Nanobody variants against a bacterial thioredoxin-like protein

The target is a bacterial thioredoxin-like fold domain-containing protein, and the sequence here may be just one domain of it. The site spans a largely polar helix and the neighbouring loops, which offer small nonpolar side chains and exposed backbone. All the structures and binding effects below come from computation, with nothing measured in the lab.

Target sequence: MEITLQYFDGCPNWQTVERRLTELISGRPDLTSKRELVATAEQAERIGFRGSPSILVDGVDPFADPNVPVGLACRVYATPAGPAGAPTTPQLREVVLGDA

Starting nanobody: EVQLVESGGGVVQPGGSLRLSCAASGFTISSYDMYWYRQAAGIERELIAAISTDGDTDYVDSVKGRFTISRDNSENTMYLQMNSLRAEDTGLYYCARLEGRGFGGYYRIEDYLSWGQGTLVTVSS

Residues are numbered sequentially along each chain, without an antibody numbering scheme. The starting nanobody is the first running best.

The first design is p.Asp56Thr/p.Tyr107Asn. In the binder's CDR2, Asp56 lies against target Gln15 and forms a salt bridge with Arg19, while Tyr107 in CDR3 rests on target Asn67. Predicted affinity decreases, and the swaps are dropped. The variant cannot be placed reliably on the target. Losing the charge pair or the aromatic surface could account for the decline.

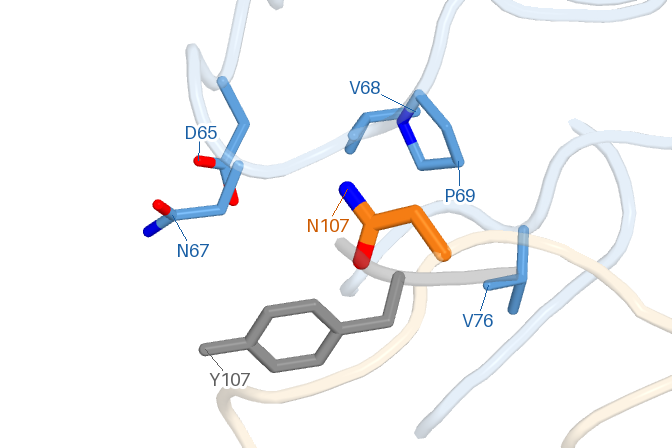
Binder p.Tyr107Asn near target Asn67, Val68 and Val76, with the old side chain gray, the new one orange and target residues blue. The close-ups each come from a single predicted structure, whose polar contacts are dashed; the text goes by what most predictions agree on, which may be fewer bonds.

In p.Asp33Leu/p.Asp58Asn, the binder gives up two acids. Asp33 in CDR1 hydrogen-bonds to target Asn13. Asp58 in CDR2 lies along target Asp9 to Pro12, close to the like charge of Asp9, and hydrogen-bonds to Trp14 and the Gly10 backbone. There is a large decrease in predicted affinity. No dependable pose emerges, but leucine cannot form a side-chain hydrogen bond, which may be part of the cost.

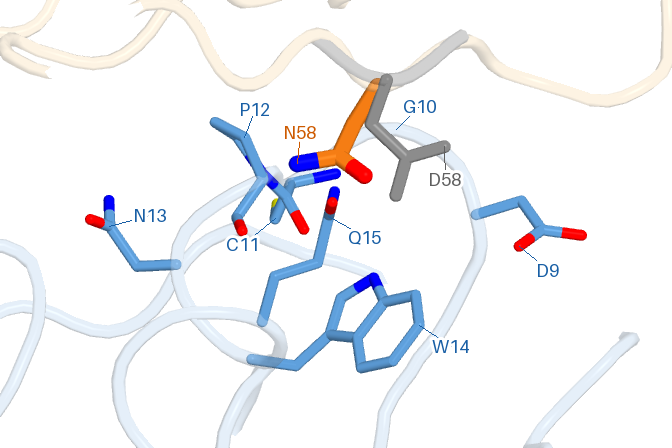
Binder p.Asp58Asn, laid onto the earlier pose, beside target Asp9 through Gln15.

The design p.Asp54Thr/p.Gly100Tyr changes a CDR2 aspartate paired with target Arg19 and a CDR3 glycine that grazes target Ala81 and Pro83. Predicted affinity decreases sharply. The new contacts are uncertain. Threonine cannot keep the salt bridge, and tyrosine adds bulk where the loop had no side chain, so either could be responsible.

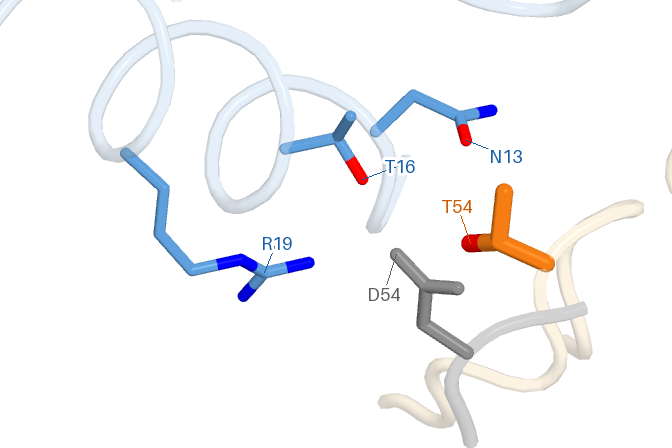
Binder p.Asp54Thr with target Asn13, Thr16 and Arg19.

Two nonpolar CDR3 residues change in p.Leu98Phe/p.Ile109Arg. Leu98 sits against target Ala84, and Ile109 against target Cys74 and Val76. The result is a steep decrease in predicted affinity, with no trustworthy placement of the binder. This nonpolar patch may have no room for a ring, or may poorly accommodate arginine's charge.

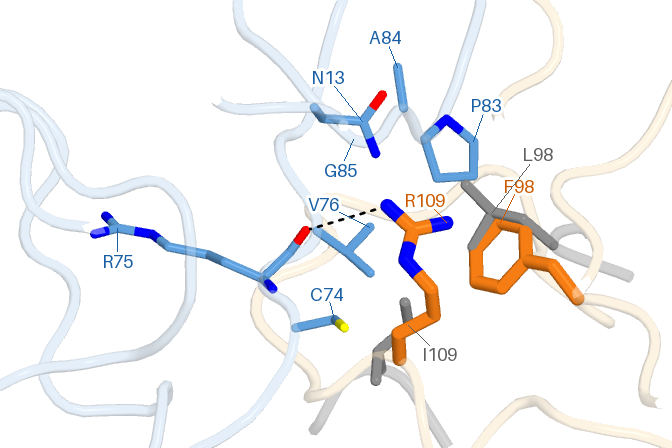
Binder p.Leu98Phe/p.Ile109Arg with target Cys74, Val76, Pro83 and Ala84.

Next is p.Thr57Ser/p.Gly105Pro. Thr57 in CDR2 hydrogen-bonds through its backbone to target Gln15, and Gly105 in CDR3 has no lasting contact. Predicted affinity is essentially unchanged, so the start remains the running best. Ser57 keeps the bond, which does not involve the side chain, and Pro105 stays off the target. That probably explains the tolerance.

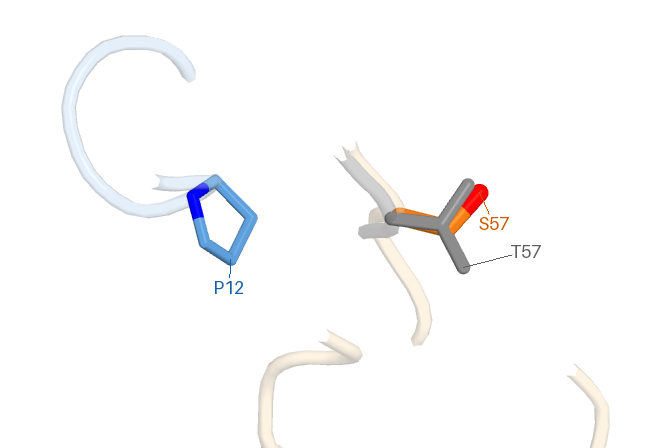
Binder p.Thr57Ser near target Pro12.

The design p.Asp58Asn/p.Ile109Leu alters the aspartate lying along target Asp9 to Pro12 and the isoleucine covering target Cys74 and Val76. Predicted affinity increases, and this becomes the running best.

The binder settles into a different pose. Asn58 touches target Pro12 and Gln15 and hydrogen-bonds to Thr16 and Arg19. Leu109 keeps the nonpolar contacts and adds a bond between its backbone and that of target Cys74. Binder Asp33 moves from target Asn13 to the Gly85 backbone, and binder Tyr35 takes over Asn13. Framework Leu47 moves from target Gly10 to Pro12, which binder Ala50 leaves. A neutral amide plausibly relieves repulsion from target Asp9, while leucine's different branching may let the backbones meet. Neither swap is isolated, though the result casts suspicion on Leu33 in the earlier Asn58 design.

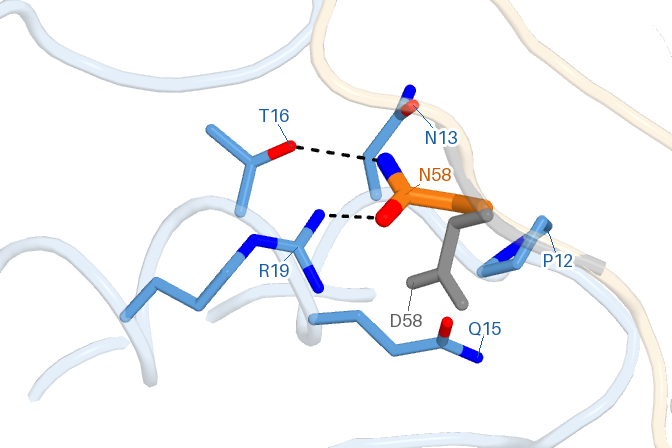
Binder p.Asp58Asn with target Pro12, Gln15, Thr16 and Arg19, the old binder laid onto the new pose.

On that background comes p.Tyr35Asn/p.Asp56Tyr. Tyr35 in CDR1 hydrogen-bonds to target Asn13, and Asp56 pairs with target Arg19. Predicted affinity decreases greatly. The pose shifts, leaving Asn35 without a stable partner and Tyr56 lying across target Thr16, Arg19 and Arg20. Asparagine is probably too short to stand in for tyrosine, and a ring seems a poor substitute for an acid beside these arginines.

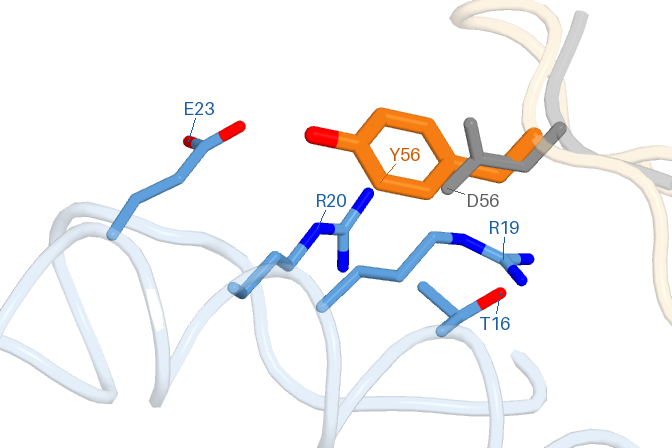
Binder p.Asp56Tyr with target Thr16, Arg19, Arg20 and Glu23.

In p.Gly105Pro/p.Tyr106Phe, both swaps fall in CDR3, where Gly105 brushes target Asn67 and Tyr106 makes no consistent contact. A large decrease in predicted affinity follows. Neither new residue engages the target, yet binder Asp33 loses its bond to target Gly85, and the Thr57 backbone loses its bond to target Arg19. Local contacts do not explain this. Proline was tolerated alongside Ser57 in the starting nanobody, so any harm from it would depend on the new background or on Phe106.

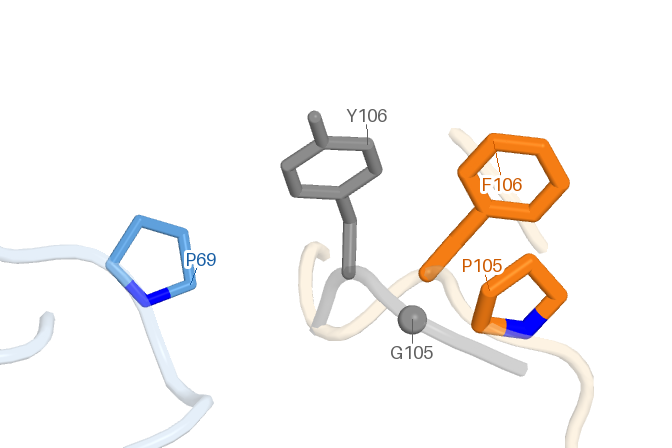
Binder p.Gly105Pro/p.Tyr106Phe near target Pro69.

The design p.Asp54Glu/p.Arg101Ser lengthens the acid that now pairs with target Arg20 and shortens a CDR3 arginine at the edge of target Pro83. Predicted affinity decreases. Glu54 pairs with target Arg19 instead, and Ser101 only skims Gly82 and Pro83. As the pose shifts, binder Asp33 returns to target Asn13, while binder Tyr35 and Ala50 replace Leu47 on Pro12. The longer acid may favor a less suitable alignment along the helix, although the serine could also contribute.

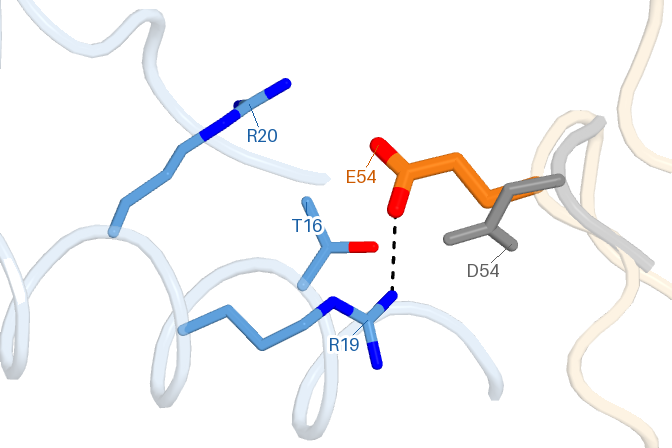
Binder p.Asp54Glu with target Thr16, Arg19 and Arg20, the old binder laid onto the new pose.

Next, p.Asp33Asn/p.Tyr107Met changes the aspartate bonded to the target's Gly85 backbone and a tyrosine that rests on target Val68, hydrogen-bonds to Asp65 and pairs backbone to backbone with Val76. Predicted affinity decreases markedly, and the pose is too uncertain to read. Methionine lacks both the ring and the hydroxyl, and asparagine is a weaker hydrogen-bond acceptor than aspartate, so both swaps are plausible causes.

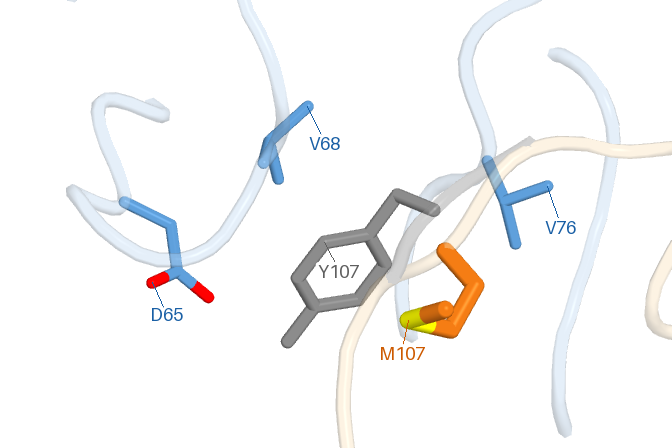
Binder p.Tyr107Met with target Asp65, Val68 and Val76.

Both residues in p.Asp56Tyr/p.Thr57Arg start out holding target Arg19, Asp56 by a salt bridge and Thr57 through its backbone. Here predicted affinity decreases. In the altered pose, Tyr56 leans on target Gln15, Arg57 finds no regular partner, and binder Asp33 again trades target Gly85 for Asn13. Removing an acid and adding a base probably makes CDR2 a poorer match for the helix's arginines.

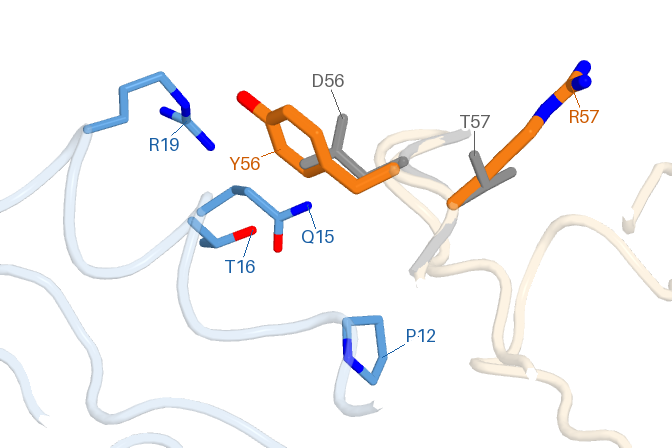
Binder p.Asp56Tyr/p.Thr57Arg with target Pro12, Gln15, Thr16 and Arg19, the old binder laid onto the new pose.

The design p.Thr57Glu/p.Phe103Asp replaces that same threonine, with its backbone bond to target Arg19, and a CDR3 phenylalanine lying on target Ala78 and Pro83. Predicted affinity increases, and both swaps join the running best. Glu57 only lightly touches target Gln15 and Arg19, and Asp103 has no persistent contact. Elsewhere, binder Asp56 gains contact with target Thr16 and a salt bridge to Arg20, and binder Arg108 settles against target Pro69. Extra negative charge may suit the basic helix, but the benefit looks indirect and cannot be assigned to either swap.

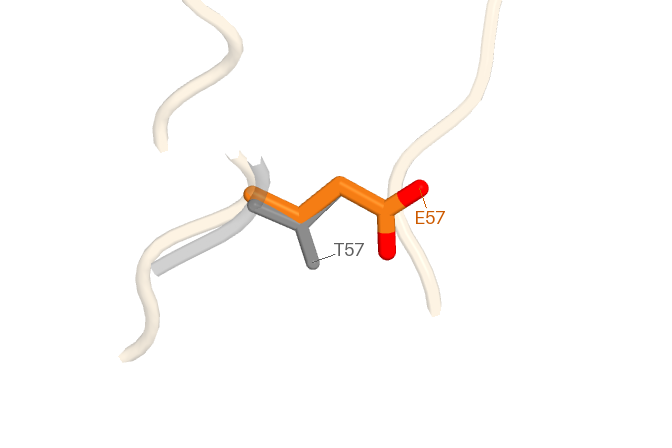
Binder p.Thr57Glu, with no target residue near enough to draw.

In p.Asp54Glu/p.Glu57Thr, the partner of target Arg20 is lengthened, and the glutamate skimming target Gln15 and Arg19 reverts to threonine. Predicted affinity decreases steeply. Glu54 bonds to target Thr16 and Arg19, while Thr57 just reaches Gln15. Binder Asp33 leaves target Ala84 and Gly85 for Asn13, and binder Tyr35 moves from Asn13 to Pro12. Much the same rearrangement accompanies the earlier Glu54 design, suggesting that length matters here even when charge is kept.

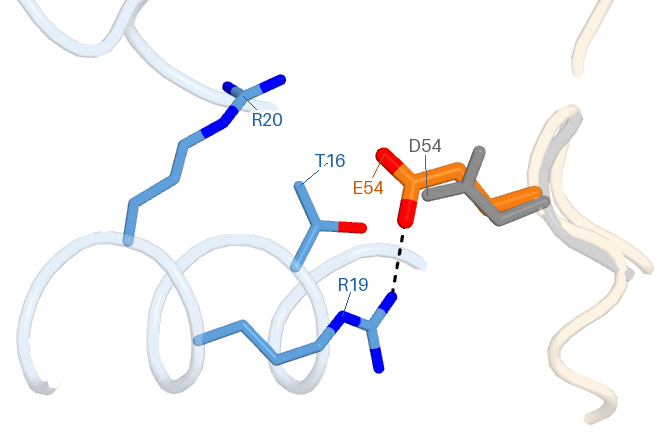
Binder p.Asp54Glu beside target Thr16, Arg19 and Arg20, with the old binder overlaid on the new pose.

The design p.Asp54Gln/p.Leu98Asn puts amides in place of the acid paired with target Arg20 and the leucine nestled against target Val76, Pro83 and Ala84. The decrease in predicted affinity is large, and no reliable complex is modelled. The likely costs are the missing charge at the helix and a polar group facing a nonpolar patch, in unknown proportion.

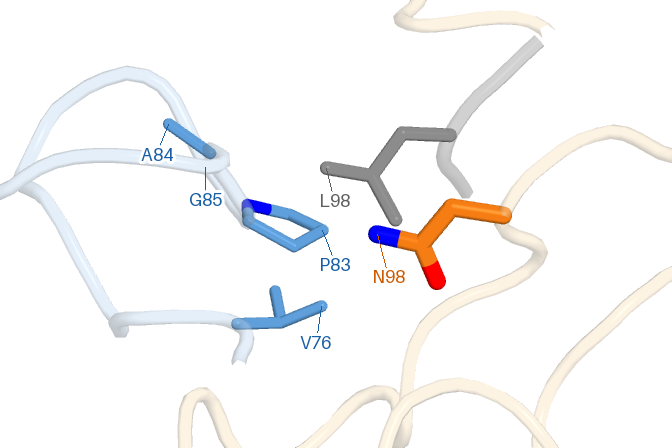
Binder p.Leu98Asn with target Val76, Pro83, Ala84 and Gly85.

In p.Ser52Met/p.Glu57Thr, a CDR2 serine with no sustained contact changes along with the glutamate that brushes target Gln15 and Arg19. Predicted affinity increases, making this the running best. Met52 reaches target Asn13 and Gly85, and Thr57 regains its backbone bond to Arg19. Binder Asp56 exchanges its packing against target Thr16 for a hydrogen bond and loses its bridge to Arg20, while binder Asn58 adds a bond to the Thr16 backbone. Methionine plausibly fills space between helix and loop that serine leaves empty, though the restored threonine may share the credit.

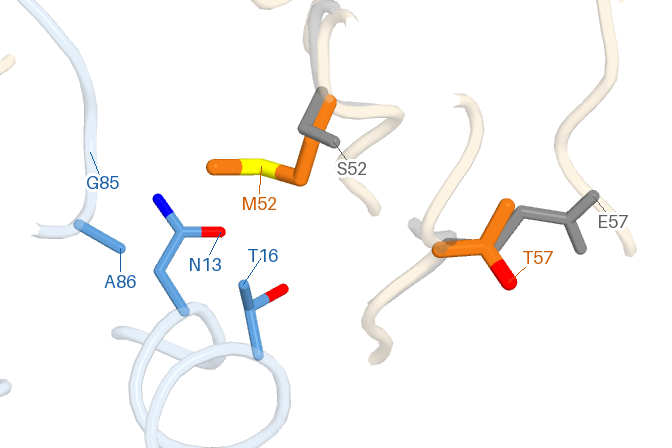
Binder p.Ser52Met/p.Glu57Thr with target Asn13, Thr16, Gly85 and Ala86.

The design p.Tyr59Leu/p.Tyr106Leu replaces a CDR2 tyrosine whose backbone bonds to target Gln15 and a CDR3 tyrosine with no settled contact. Predicted affinity stays about level, and the swaps are not kept. Leu59 preserves the backbone bond, so the ring appears dispensable. Leu106 picks up contact with target Pro83, without a net gain for the pair.

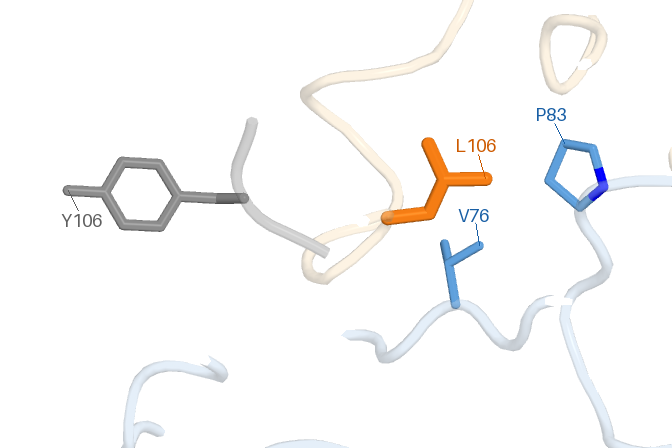
Binder p.Tyr106Leu with target Val76 and Pro83, the old binder laid onto the new pose.

The best design overall is p.Ser52Met/p.Asp58Asn/p.Phe103Asp/p.Ile109Leu relative to the start. Its predicted affinity is much higher than the starting nanobody's, and its interface is modelled with confidence.

Its sequence: EVQLVESGGGVVQPGGSLRLSCAASGFTISSYDMYWYRQAAGIERELIAAIMTDGDTNYVDSVKGRFTISRDNSENTMYLQMNSLRAEDTGLYYCARLEGRGDGGYYRLEDYLSWGQGTLVTVSS

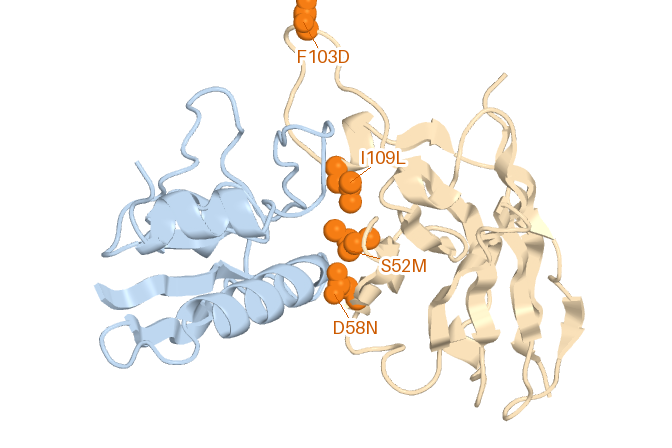
The whole final complex, with the target pale blue, the binder pale orange and side chains that differ from the start as orange spheres.

Along the target's helix, the predictions favor short acids and hydrogen-bonding groups. Binder Asp54 and Asp56 pair with target Arg20 and Arg19 respectively, and neutral Asn58 bonds to target Asn13, Thr16 and Arg19. Between helix and loop, they favor binder Asp33 on the target's Gly85 backbone, Tyr35 reaching target Asn13, and a long, flexible Met52 touching both. Binder positions 57 and 59 bond through their backbones and appear to allow some variety.

At the target's loops, the predictions favor leucines at binder positions 98 and 109, the former against target Pro83 and Ala84 and the latter against Cys74 and Val76. Binder Tyr107 and Arg108 cover target Asn67 to Pro69, and the backbones of Tyr107 and Leu109 pair with the target's own. Designs fare worse when they lengthen or neutralize binder Asp54, replace Asp33, Tyr35, Asp56 or Tyr107, put a ring or an amide at 98 or arginine at 109, or combine Pro105 with Phe106. Because every swap comes with a partner, these preferences are inferences, best supported at positions 54 and 56, where several designs agree.